The target is an HNH endonuclease from Aeromicrobium, possibly just one domain of it.

Target sequence: MSTTSRFSEETRAVILARAGYCCELCGRSSRIWSGWSVHHRRPARMGGDRRPETRGAANGVLLCGSGVDGCHGWIESHPAEARGKGLILRRDEIPAEVVVELKRGAVLLDDRGGFELAA

Starting nanobody, numbered sequentially along the chain: EVQLAESGGGLVEPGGSLRLSCAASGRISGDTIMGWGRQAPGKQRELVATITSGGTTQYVDSVKGRFTISRDNAKNTVYLQMNSLKPEDTAVYYCNAYYLTSNGRPKLSWGQGTQVTVSS

Here is the predicted structure of the unmutated complex.
Amino acid sequence: MSTTSRFSEETRAVILARAGYCCELCGRSSRIWSGWSVHHRRPARMGGDRRPETRGAANGVLLCGSGVDGCHGWIESHPAEARGKGLILRRDEIPAEVVVELKRGAVLLDDRGGFELAA
Amino acid sequence: EVQLAESGGGLVEPGGSLRLSCAASGRISGDTIMGWGRQAPGKQRELVATITSGGTTQYVDSVKGRFTISRDNAKNTVYLQMNSLKPEDTAVYYCNAYYLTSNGRPKLSWGQGTQVTVSS
């Protein structure tokens, strides 16, 4: 499974804190949902991705559901729309440099659990 | 799978202190992130603090310098020391754990909560 591309415990904690225990796309509280997941905006492919930003907090978004339900499932079934929102990135994109549209607004994420509004 | 039991809530005057405890039972991996959230009436549950198995902490800005989260991995217990309490800290405080189930799926579990009331 995932090795070099997996978010560390520390990075997952940073993402949970940034999200405030809420789904970052729909705003729903984590208490309501089981099976919560951190989505990789720029996916790791077979063979992995050793670039450090793949495992950085700017590449992760806390979403309700799984790959088949909730907001995470929506991304998997609507890739064109998700790409338009910055939720799916190309291999040459740097997550901290691409705006993502979340419940809190259109933002740039950093790798330290911060964000800034893009407008 | 993971059961969480909070204790330590109560009524306290502004400026006072309380210490919350949360004992986790059930199957807990070494990668379990524990934490505290709170919910005031009419509001959505918000983050208060998190702590990793290695002791790295995060806090919401409104409690920094006043609240301290700590963890005893041997007892699977997390604590929240709350100092300089303010009326706006009044809420039900919930312990949580973010962990992988036996099937490798992530789960966020919450306790039933303990009431903290800061009243002047």

All structures and binding effects described here are computer predictions, not measurements.

## Trial 1: Two CDR2 threonines

What does T50A+T56N do to the starting design, our first template? The modelled interface deteriorates. The binder's T50 only grazes the target's Y21, and T56 its E10, yet the variant cannot be placed reliably. Such light contacts don't explain the loss, and neither change can be singled out.

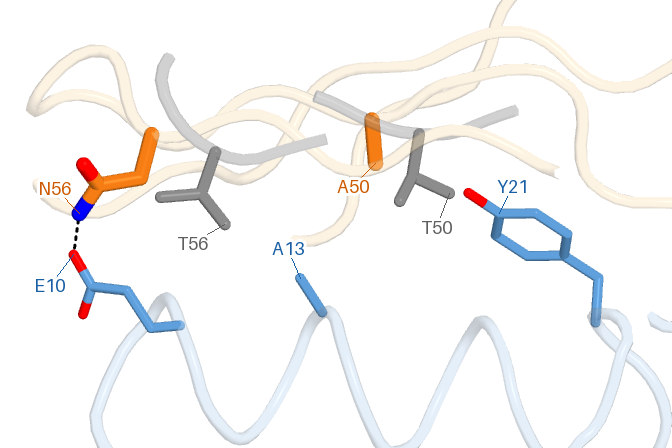
T50A+T56N near the target's E10, A13 and Y21, with old side chains gray, new ones orange and target residues blue. Throughout, dashed lines are the polar contacts of just the one model drawn; the text follows the consensus of the predictions, so the two can differ.

## Trial 2: Neighbors in CDR3

How does R105K+P106I fare? By the model, it is less likely to bind. In the template, R105 brushes the target's S66 and P106 rests on its W36, but the variant has no dependable pose. Losing proline may loosen the loop, though the lysine could equally be responsible.

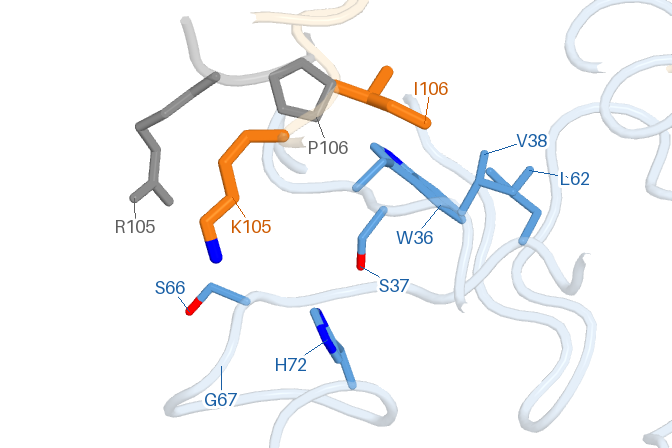
R105K+P106I beside the target's W36, V38 and S66.

## Trial 3: An acid at 106

What about P106E on its own? The modelled interface improves greatly. Where proline lay against the target's W36, glutamate forms a salt bridge with its R12 and packs against V38. Pairing with that positive charge probably drives the gain, and P106E enters the template.

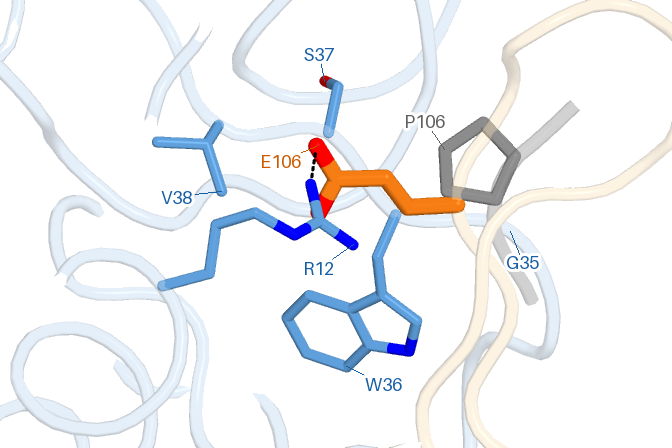
P106E with the target's R12, W36 and V38.

## Trial 4: Aspartate in CDR1

What happens with G35D? The design becomes far less likely to bind, by the model. The binder's G35 just reaches the target's Y21, and with aspartate no convincing pose emerges. A charged side chain may be hard to bury so near that aromatic ring.

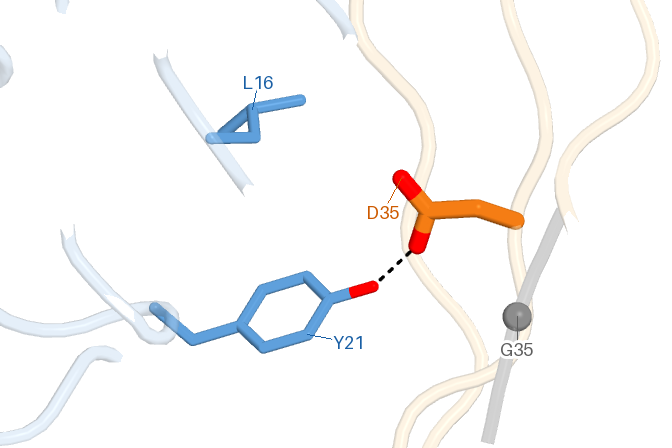
G35D near the target's L16 and Y21.

## Trial 5: A longer amide

Does N96Q make a difference? Yes, the modelled interface deteriorates. In CDR3, N96 both packs against the target's Y21 and hydrogen-bonds to it. Glutamine keeps the packing but loses the bond, perhaps because its extra carbon misplaces the amide. New contact between the binder's L108 and the target's W36 does not compensate.

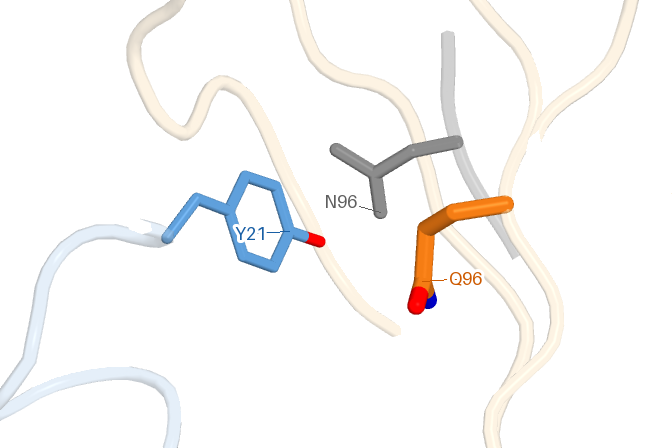
N96Q beside the target's Y21.

## Trial 6: An aromatic at 33

How does I33Y affect CDR1? The model rates binding as much less likely. I33 nestles against E9, R12 and A13 on a target helix, whereas the tyrosine variant cannot be confidently positioned. The ring is probably too bulky for a space that suits a compact hydrophobic side chain.

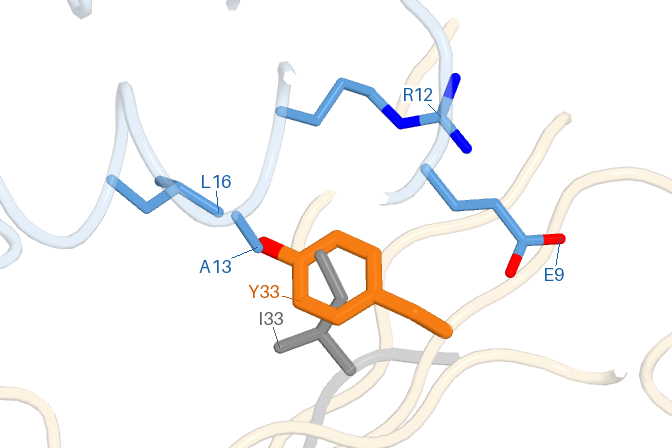
I33Y against the target's E9, R12, A13 and L16.

## Trial 7: Glutamate in CDR1

What does the longer acid of G35E do? The modelled interface deteriorates sharply. Glycine's faint contact with the target's Y21 again gives way to an uncertain pose. Both acids may suffer from bulk, buried charge or a disturbed nanobody fold, and these trials cannot tell which.

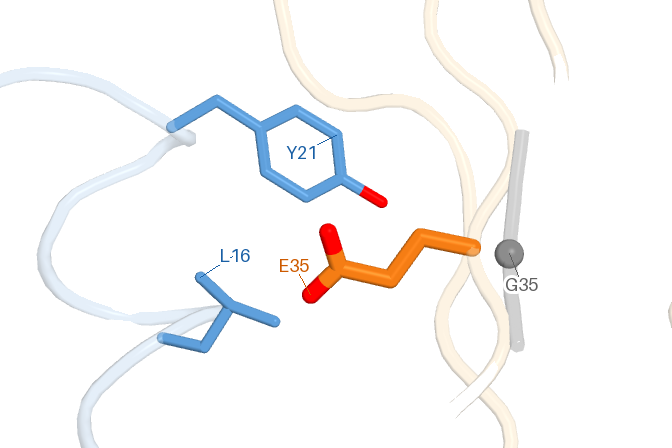
G35E laid onto the earlier design's pose, near the target's L16 and Y21.

## Trial 8: Reversing a charge

What follows from E106R? The variant is less likely to bind, according to the model. Arginine still packs against the target's R12, but the salt bridge is replaced by two positive charges close together. Lost attraction and added repulsion probably both contribute.

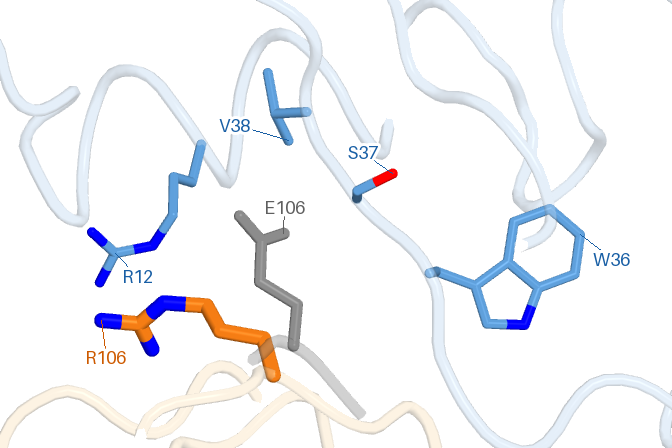
E106R with the target's R12, W36 and V38.

## Trial 9: A neutral amide at 106

And E106Q, which keeps the shape without the charge? The modelled interface deteriorates. Glutamine packs on the target's S37 and hydrogen-bonds to the V38 backbone, but makes no salt bridge with R12. Elsewhere, the binder's Q44 and L108 gain packing on the target's S29 and W36, while its R45 loses contact with the target's R31. Together with the arginine result, this suggests that the negative charge matters, so E106 stays.

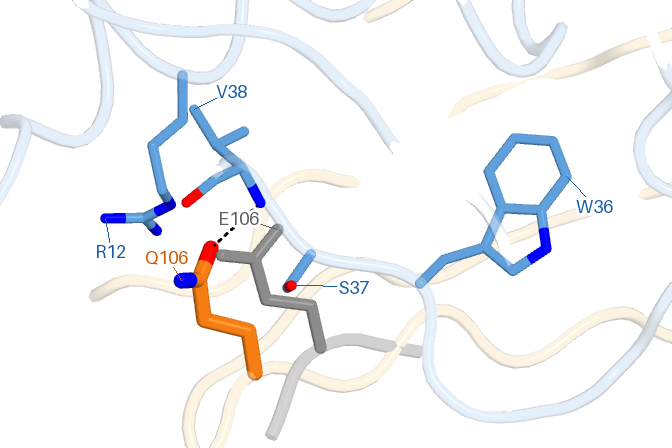
E106Q with the target's R12, S37 and V38.

## Trial 10: Histidine in CDR2

Where does T52H lead? Binding becomes far less likely in the model. T52 packs against the target's E9 and hydrogen-bonds to E10, while the histidine variant settles into no trustworthy pose. Histidine can also donate a hydrogen bond, but its ring may not fit this close to the helix.

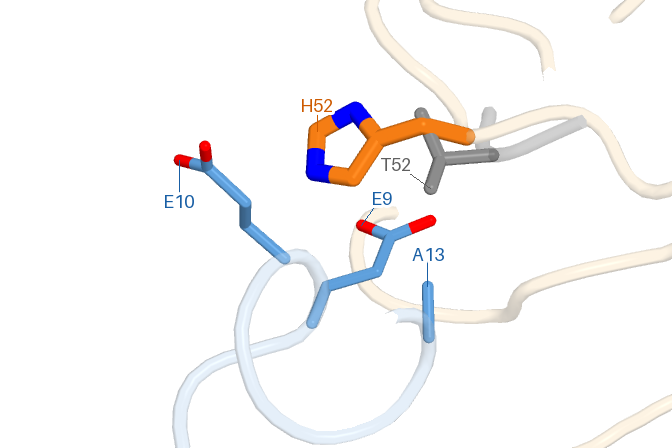
T52H beside the target's E9, E10 and A13.

## Trial 11: Arginine at 53

What is the effect of S53R? The modelled interface deteriorates badly. In CDR2, S53 hydrogen-bonds to the target's E9 through both backbone and side chain, and with arginine the placement becomes uncertain. Although its charge complements E9, arginine likely cannot reproduce serine's short-range geometry.

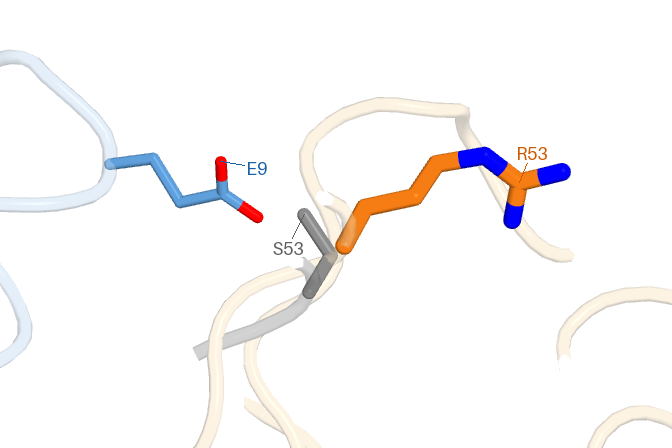
S53R beside the target's E9.

## Trial 12: Glycine at 53

What if S53G removes the side chain altogether? By the model, this design is much less likely to bind, and it has no reliable pose. Glycine lacks the hydroxyl that bonds to the target's E9 and may make the loop floppier. Since large and tiny replacements both fare poorly, serine's particular hydrogen bonding appears to matter.

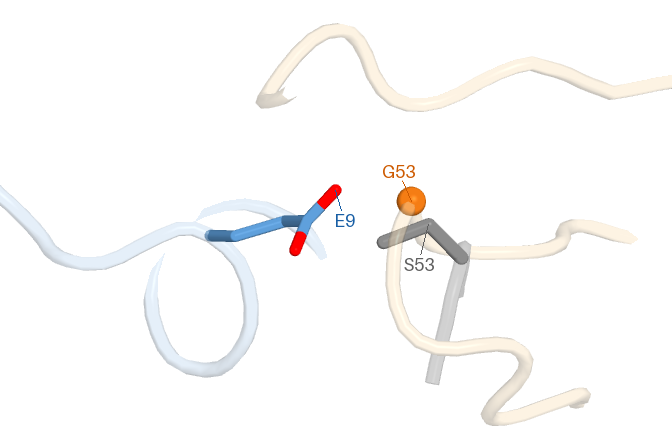
S53G beside the target's E9.

## Trial 13: Trimming a methyl

Does the methyl group removed by T56S matter? The modelled interface improves without it. By now the template's T56 hydrogen-bonds to the target's E10, and serine does the same, while the binder's W110 loses its bond to the target's S30. These contacts don't account for the gain. T56S is carried forward.

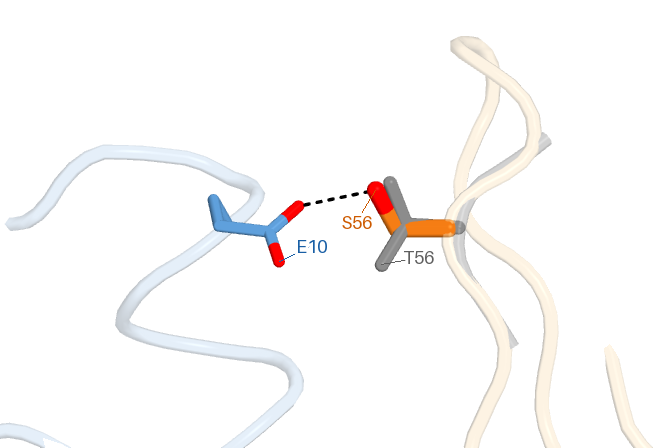
T56S beside the target's E10.

## Trial 14: Removing a hydroxyl

How does Y98F play out in CDR3? The design is more likely to bind, by the model. Tyrosine packs on the target's L16, whereas phenylalanine also reaches R12, V38 and L62. Without the polar hydroxyl, the ring seems to sit better in this largely hydrophobic patch. The binder's D31 backbone and W110 regain hydrogen bonds to the target's R12 and S30, respectively, though its L100 loses packing on R12. The template takes on Y98F.

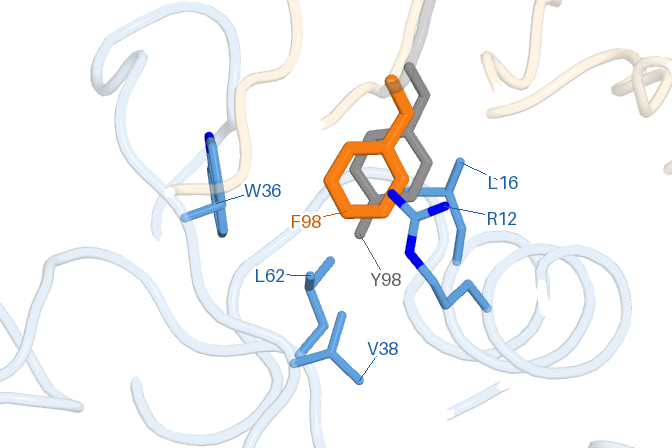
Y98F among the target's R12, L16, V38 and L62.

## Trial 15: The CDR3 tip

What comes of T101V+N103D? The modelled interface improves. Neither original residue touches the target consistently, and V101 doesn't either, but D103 hydrogen-bonds to the backbone of the target's M1. That bond may help, although valine could also influence the loop's shape, so the credit cannot be divided. Both changes join the template.

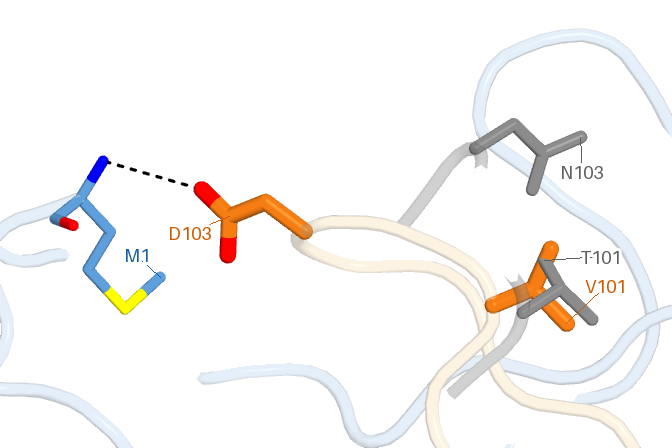
T101V+N103D near the target's M1, with the old binder laid onto the new pose.

## Trial 16: Proline in CDR2

What does T52P do? It leaves the design less likely to bind, by the model. Proline keeps threonine's packing on the target's E9 and E10 and adds A13, but cannot hydrogen-bond to E10. The extra packing apparently does not repay that loss, so T52 remains.

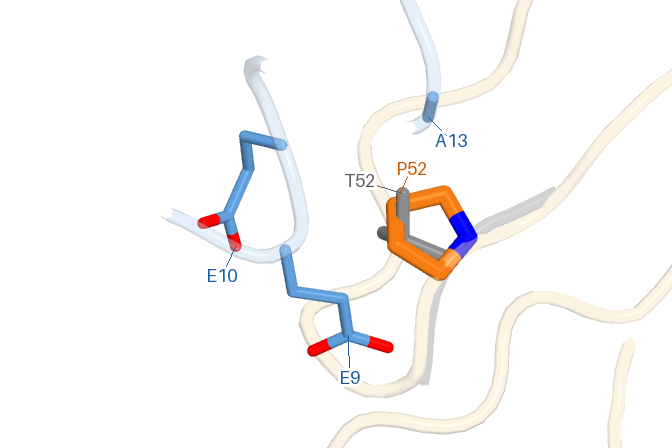
T52P against the target's E9, E10 and A13.

## The resulting design

The best design overall carries T56S+Y98F+T101V+N103D+P106E. It has a confidently predicted interface and, by the model, is far more likely to bind than the starting nanobody.

Final sequence: EVQLAESGGGLVEPGGSLRLSCAASGRISGDTIMGWGRQAPGKQRELVATITSGGSTQYVDSVKGRFTISRDNAKNTVYLQMNSLKPEDTAVYYCNAFYLVSDGREKLSWGQGTQVTVSS

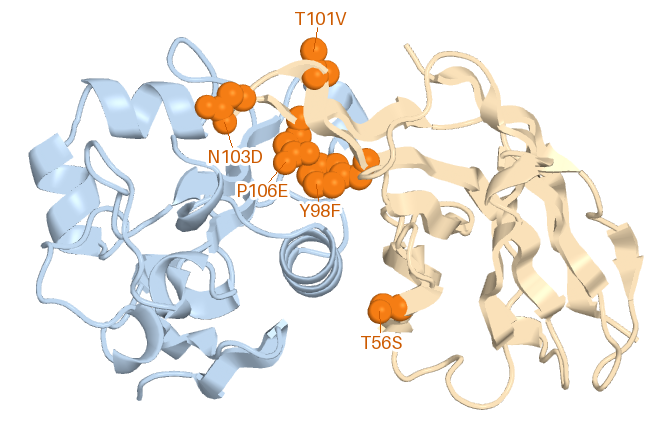
The whole final complex, with the target pale blue, the binder pale orange and side chains that differ from the start as orange spheres.

## What this target wants

The predictions favor an acid at binder position 106 to pair with the target's R12, and phenylalanine at 98 against its L16, V38 and L62. Facing the target's E9 and E10, they favor small hydroxyl side chains in CDR2, namely T52, S53 and S56, with the compact, hydrophobic I33 on the same helix.

Around the target's Y21, the model prefers the binder's hydrogen-bonding N96 and its G35. The binder's L47, T50, L108 and W110 also pack on that ring, though none was tested alone. V101 and D103 are supported only as a pair.

The predictions argue against acids at binder position 35, bulky replacements at 33, 52 or 53, and arginine or glutamine at 106. They also disfavor giving up the side-chain hydrogen bonds at 52, 53 and 96, even where packing is preserved.